A glutamine on one strand of the target, an S24 family peptidase from Parabacteroides, was touched by all three CDR loops of the starting nanobody. Nonpolar side chains and arginines lay around it, with a short helix nearby. Every structure and binding outcome here was predicted by computation, and none came from an assay.

Target sequence: MKTNFEDIREAGYCYAAFRVVGDSMDNGLRDSFEDGDKLLVLPVSIEELKEGQSGFWVLEVGSSILFKQITKYDRGSETIVCHSLNPNYKDISVSVGQINKAYRVVQRRSKHTLYPAYEDI

Starting nanobody, numbered sequentially along the chain: QVQLQESGGGLVQPGGSLRLSCAASGSTISNYIVGWYRQAPGKQREPVAISFTLGVTLYAEPVKGRFTISRDNAQNKVYLQMNSLKPEDTAVYYCWLLDYQRNTDSWGQGTQVTVSS

Co-folded model of the target and the binder:
């Protein structure tokens, strides 16, 4: 019996998928993310983001969608430090209060996909 | 082709613990989604725990707080620690591996877990 992506959803989780645009998360290593890569993500609440900030995230901030690594949460100012894996991009700070939606990135796959269309990011 | 072999099943009393182990061969597990499914008699196979490559785990609701999935990439093994076992946990437990890139999976042969007085 083959298990596909739909079987993972039966564990009671909603999934979303995003397509990487640009090179801000590409550092040339196999563990980084290239333009056209697809991201499997889990939506999480802002409260859950405050509890487990480390790792790779897709964040809706105002009208923008960001794909970054979160490296630090400053509880006093309620800001997160968002890091781009490409060293040509500087870290940015984002107020948690500006975040409309948060998604934890759980898997990367090739930009050549056999699955339904993804939203661009 | 990745091959998977489970071990660690057996008979245990309610409230007891078991640790299932899954040895992988033919490829390293570090780049695959891995997990555990179970199938009770007369029921469909259902997911129990899933470990993604970027450090996130998911658990089926009936096992949250009682079961823990883990990986040992150096030993090429996947584990399921099962605590506070209940009779409804009785099933054949299967190790599972998904190559998300190709949408292909591999299954072990299963190990029986029986929770009974």

That glutamine was Gln107. Each mutant was built on the current lead, initially the starting nanobody, and compared with it.

The first mutant, I33V with F52L, was predicted to bind worse. The binder's Ile33 in CDR1 had rested on the target's Gln107, and its Phe52 in CDR2 on the target's Leu40 and Val106. Both swaps removed nonpolar bulk, which may have loosened the fit, but no reliable pose emerged to show how.

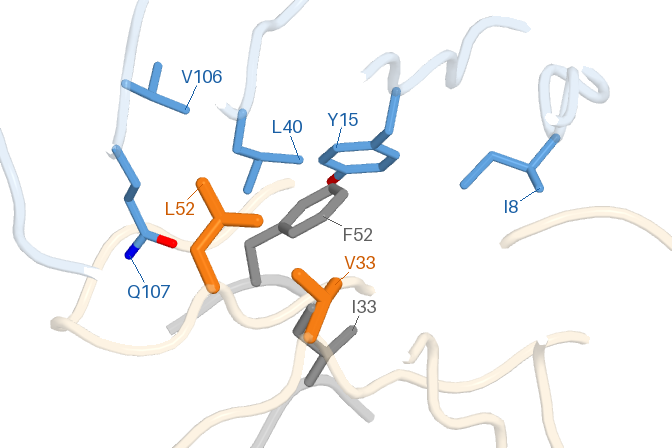
F52L and I33V near the target's Leu40, Val106 and Gln107, with old side chains gray, new ones orange and target residues blue. Only one of the repeated predictions is pictured each time, with dashes for its possible hydrogen bonds; the text follows the consensus of the predictions, so the two can differ.

Pairing T53I with L58P in CDR2 was expected to give a weaker binder. Thr53 had hydrogen-bonded to the target's Gln107, and Leu58 had lain against the target's Tyr13 and Leu42. Isoleucine has no hydroxyl and proline constrains the backbone, so either could have been responsible. This mutant could not be placed with confidence.

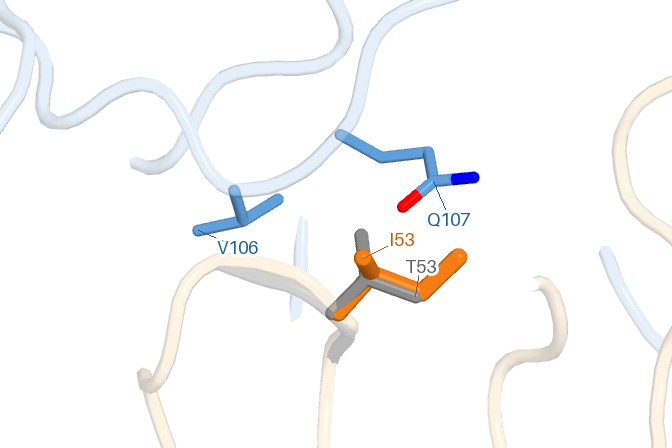
T53I beside the target's Val106 and Gln107.

T104E in CDR3 was predicted to be neutral and was not kept. Neither threonine nor glutamate touched the target steadily. The pose shifted, with the binder's Arg102 reaching the target's Tyr115 while its Tyr100 left the target's Phe5.

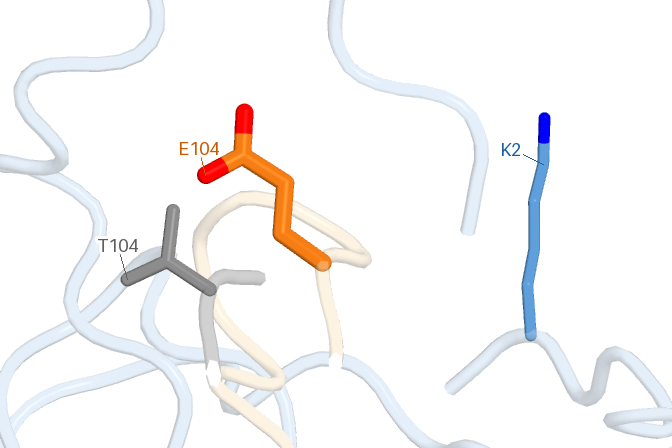
T104E with the target's Lys2.

G26Y with L58I came out ahead in the prediction and became the current lead. Position 26 in CDR1 made no steady contact before or after. The binder's Ile58 kept the target's Tyr13 but lost Leu42, and the binder's Arg102 picked up the target's Tyr115. These contacts did not clearly explain the gain, and neither swap could be credited alone.

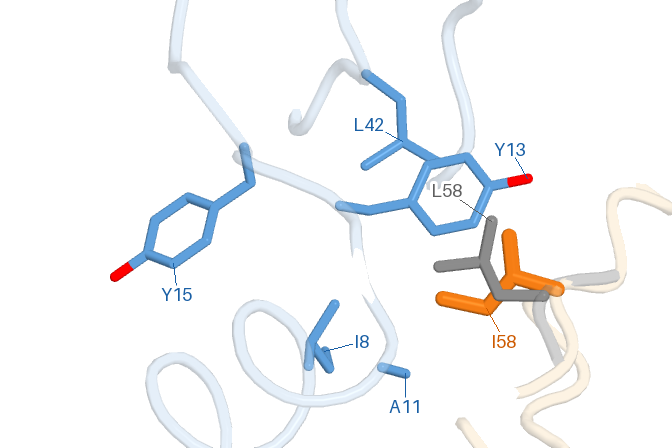
L58I among the target's Ile8, Ala11, Tyr13, Tyr15 and Leu42.

The next mutant combined F52V and Y100R and was predicted to bind far worse. In the current lead, Phe52 covered the target's Ile8, Leu40 and Val106, while Tyr100 in CDR3 lay against the target's Phe5, Leu40, Gln107, Arg108 and Arg109. No dependable pose remained. Two aromatic rings were gone, and a positive charge beside the target's arginines may have added repulsion.

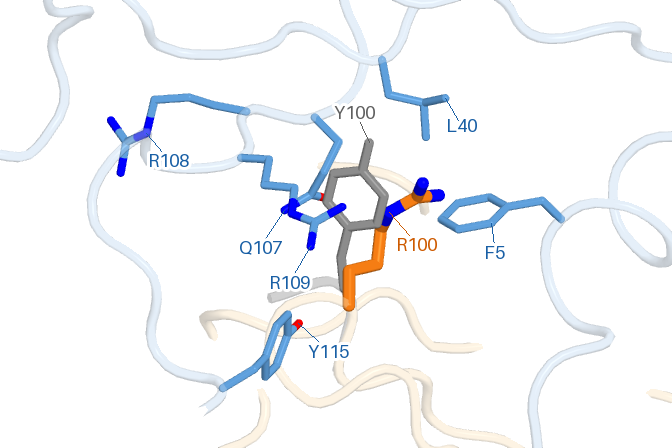
Y100R laid onto the earlier pose, near the target's Phe5, Leu40, Arg108 and Arg109.

F52V alone was also predicted to be strongly deleterious. Again the pose was uncertain, so this swap was damaging even without Y100R. Valine was probably too short to cover the nonpolar patch formed by the target's Ile8, Leu40 and Val106.

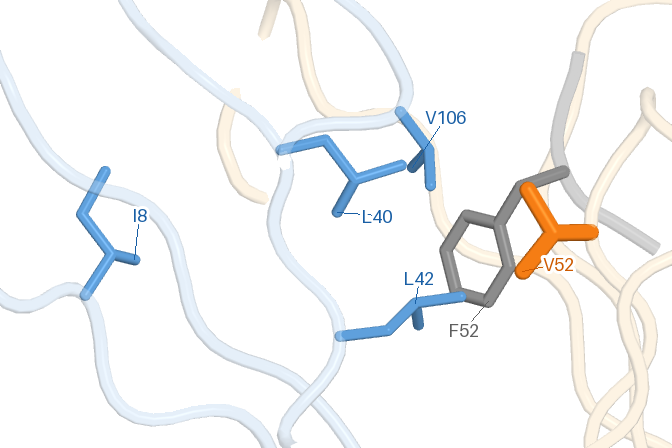
F52V facing the target's Ile8, Leu40, Leu42 and Val106.

With Y32L and Y100W, the nanobody was expected to be a much stronger binder, and both swaps entered the current lead. Leu32 in CDR1 only grazed the target's Gln107, where tyrosine had made no steady contact. Trp100 kept the old ring's partners and added the target's Lys38 and Leu39, while the binder's Gln101 gained a hydrogen bond to the backbone of the target's His112. A broad indole suits both nonpolar residues and the long stems of lysine and arginine, although this pair did not isolate its contribution.

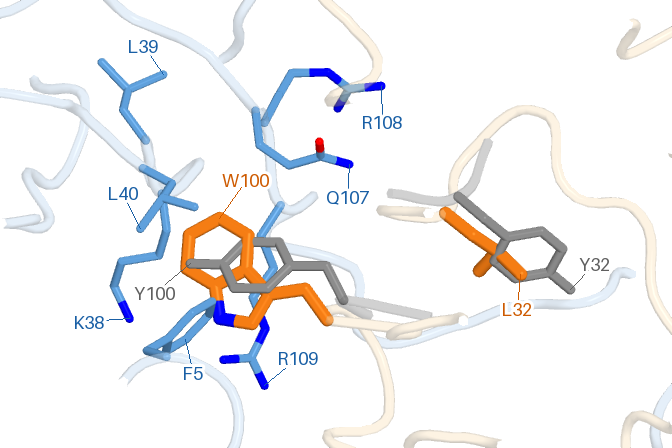
Y100W and Y32L with the target's Phe5, Lys38, Leu39, Leu40 and Gln107 to Arg109.

Y26V with F52I fell far behind in the prediction. Position 26 still had no steady partner. The nanobody adopted a different pose, in which Ile52 touched the target's Leu42 instead of Ile8, Leu40 and Val106. Together with the leucine and valine mutants, this suggested that the patch needed a flat ring and that greasiness alone was insufficient.

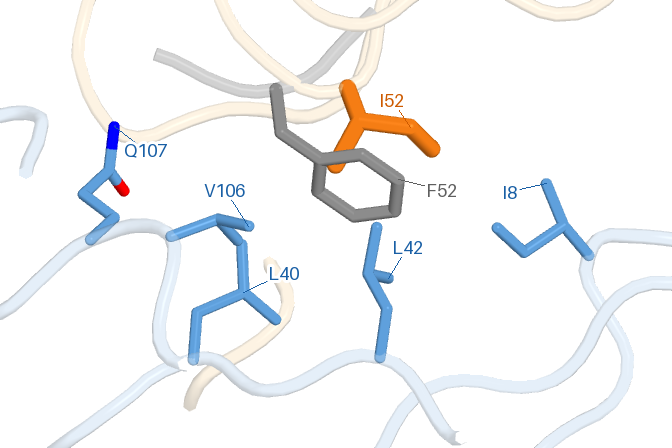
F52I near the target's Ile8, Leu40, Leu42, Val106 and Gln107.

The single CDR3 swap N103E was predicted to be beneficial and was carried forward. Asparagine had only brushed the target's Arg109. Glutamate formed a salt bridge with it and packed against it and the target's Met1 and Thr3, while its backbone hydrogen-bonded to that of the target's Lys2. The binder's Trp96 and Leu98 also gained contacts with the target's Asp7 and Lys2, respectively. Extra reach and negative charge apparently tied the loop to both the arginine and the target's N-terminus.

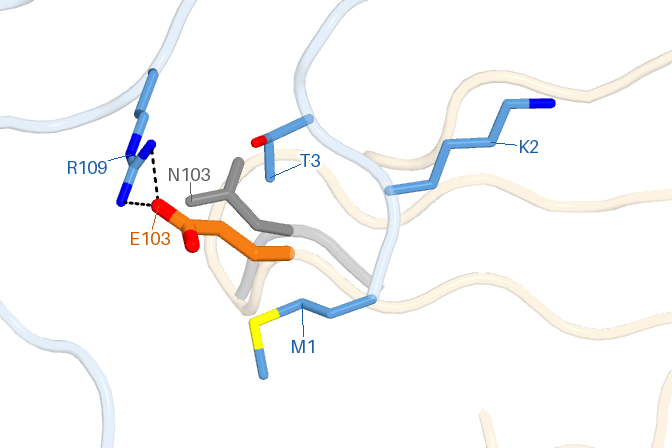
N103E with the target's Met1, Lys2, Thr3 and Arg109.

The W100F mutant was predicted to bind much worse. Phenylalanine retained the other partners of Trp100 but did not reach the target's Lys38 and Leu39. Contacts also vanished elsewhere, including those of the binder's Ile50 with the target's Asp7 and of its Leu54 with the target's Phe33. This swap isolated position 100 and suggested that the full breadth of the indole mattered.

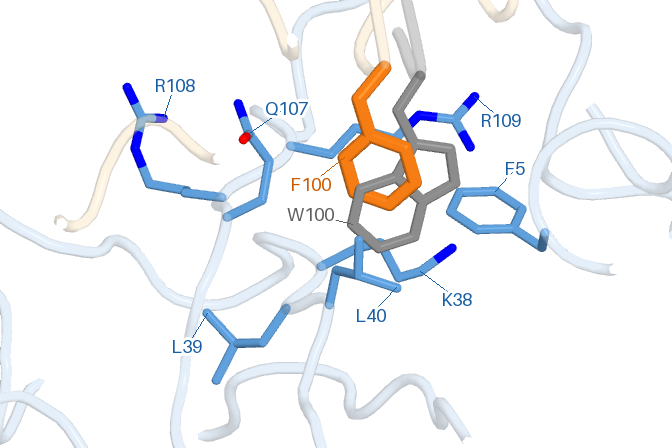
W100F among the target's Phe5, Lys38, Leu39, Leu40 and Gln107 to Arg109.

I58N together with E103D was expected to make a far weaker binder. Ile58, which by then touched the target's Ile8 and Tyr13, kept only Tyr13 as asparagine. Asp103 had no steady contact, and the shifted pose cost the framework's Tyr37 its hydrogen bond to the target's Asp7. Aspartate has glutamate's charge but may have been too short for the salt bridge, though the polar swap at 58 could have shared the blame.

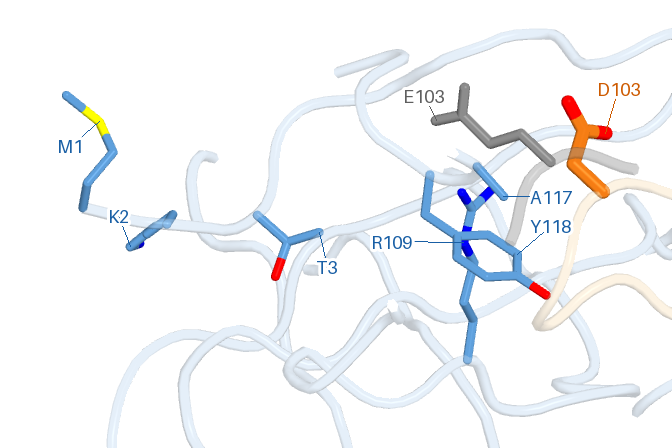
E103D with the target's Met1, Lys2, Thr3 and Arg109.

S27G in CDR1 was predicted to bind worse. Neither residue had a steady target partner, so the contacts offered no explanation. Glycine may simply have made the loop more flexible.

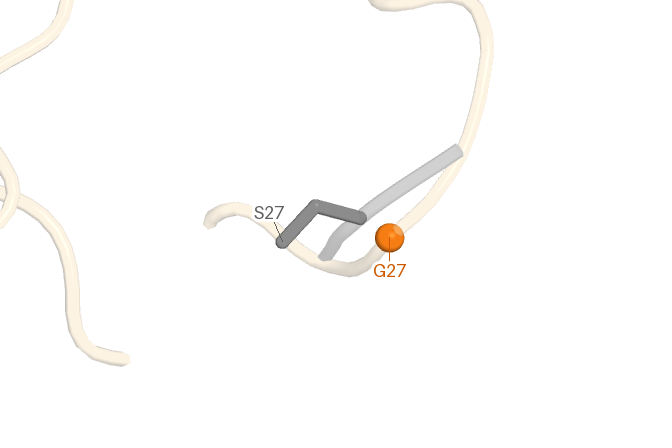
S27G, with no target residue close enough to be drawn.

A mutant carrying I58E and L98I came out well behind in the prediction. Glu58 touched the target's Tyr13 and Leu42 but lost Ile8, while Ile98 in CDR3 traded the target's Lys2 and Phe5 for Ile8. The pose moved, and the binder's Phe52 also left Ile8. Either a charge on a largely nonpolar surface or altered branching in CDR3 could have caused the displacement.

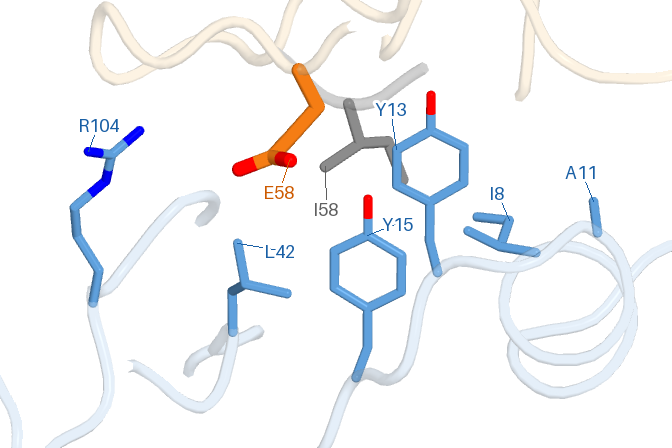
I58E near the target's Ile8, Tyr13, Tyr15, Leu42 and Arg104.

For W96I, at the base of CDR3, the predicted effect was severely deleterious. Tryptophan had rested against the target's Asp7, whereas isoleucine made no steady contact. The binder's Ile50 lost Asp7 too, and its Leu98 lost the target's Lys2 and Phe5. The large ring probably supported neighboring contacts as well as making its own.

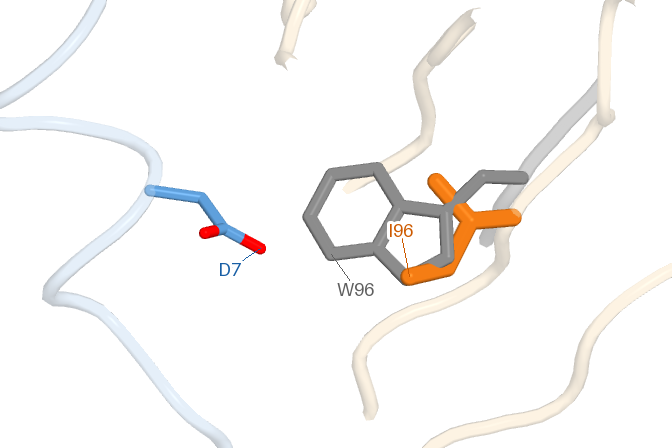
W96I beside the target's Asp7.

Combining I58E with W100R was predicted to weaken binding greatly. No trustworthy pose was found. The swaps put charges where Ile58 had met the target's Ile8 and Tyr13 and where Trp100 had spanned its broad patch. Each charge had also appeared in an earlier unfavorable mutant, but neither was tested alone.

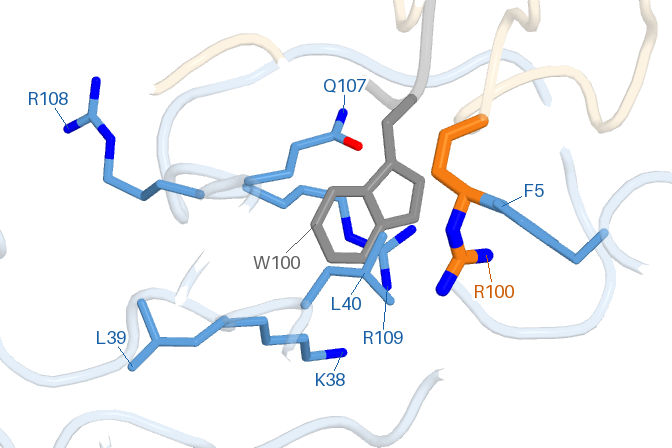
W100R with the target's Phe5, Lys38, Leu40, Arg108 and Arg109.

V56Y with E103F was expected to be a much weaker binder. Tyr56 in CDR2 kept valine's contacts with the target's Arg104 and Val106 and added Leu42. Phe103 still lay on the target's Arg109, but without the salt bridge or the N-terminal contacts, and the framework's Lys64 lost its hydrogen bond to the target's Tyr13. Losing the glutamate was a plausible cause, although the bulkier tyrosine could not be excluded.

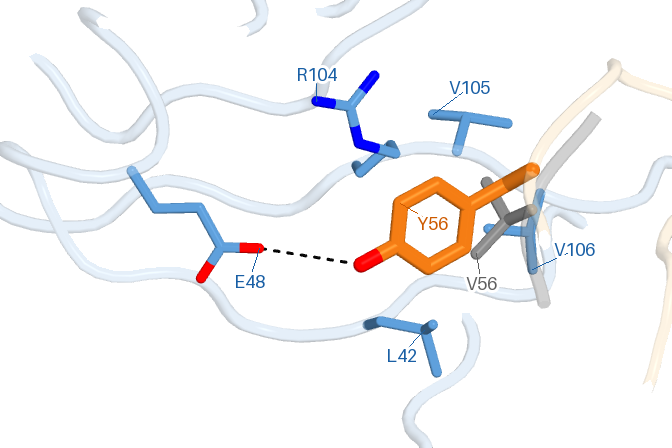
V56Y near the target's Leu42, Arg104, Val105 and Val106.

The best design overall carried G26Y, Y32L, L58I, Y100W and N103E. It had a confidently modelled interface and was predicted to bind far better than the starting nanobody.

Final sequence: QVQLQESGGGLVQPGGSLRLSCAASYSTISNLIVGWYRQAPGKQREPVAISFTLGVTIYAEPVKGRFTISRDNAQNKVYLQMNSLKPEDTAVYYCWLLDWQRETDSWGQGTQVTVSS

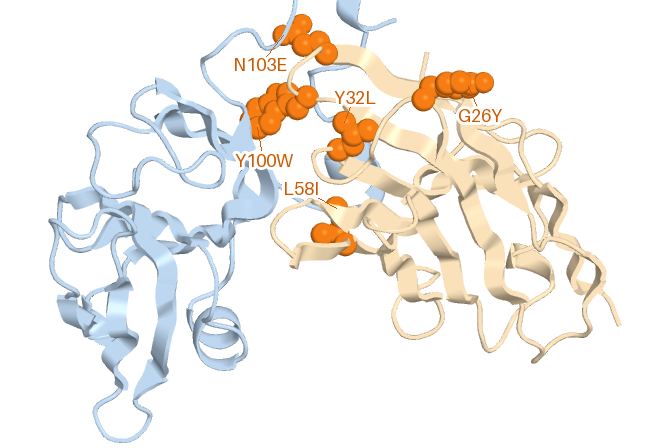
The final complex, with the target pale blue, the binder pale orange and side chains that differ from the start as orange spheres.

Against this target, the predictions favored large aromatic side chains at three binder positions: phenylalanine at 52 over the target's Ile8, Leu40 and Val106, tryptophan at 96 against its Asp7, and tryptophan at 100 across its Phe5, Lys38 to Leu40 and Gln107 to Arg109. They also favored glutamate at 103, long enough to pair with the target's Arg109 while lying along the N-terminus. Evidence from paired swaps pointed more tentatively to isoleucine at 58 near the target's Tyr13, and to keeping the binder's Thr53 as a hydrogen-bond partner for Gln107. The predictions argued against shrinking any of the three rings or placing glycine at 27 and, less directly, against polar or charged residues at 58, arginine at 100, and a shorter or uncharged side chain at 103.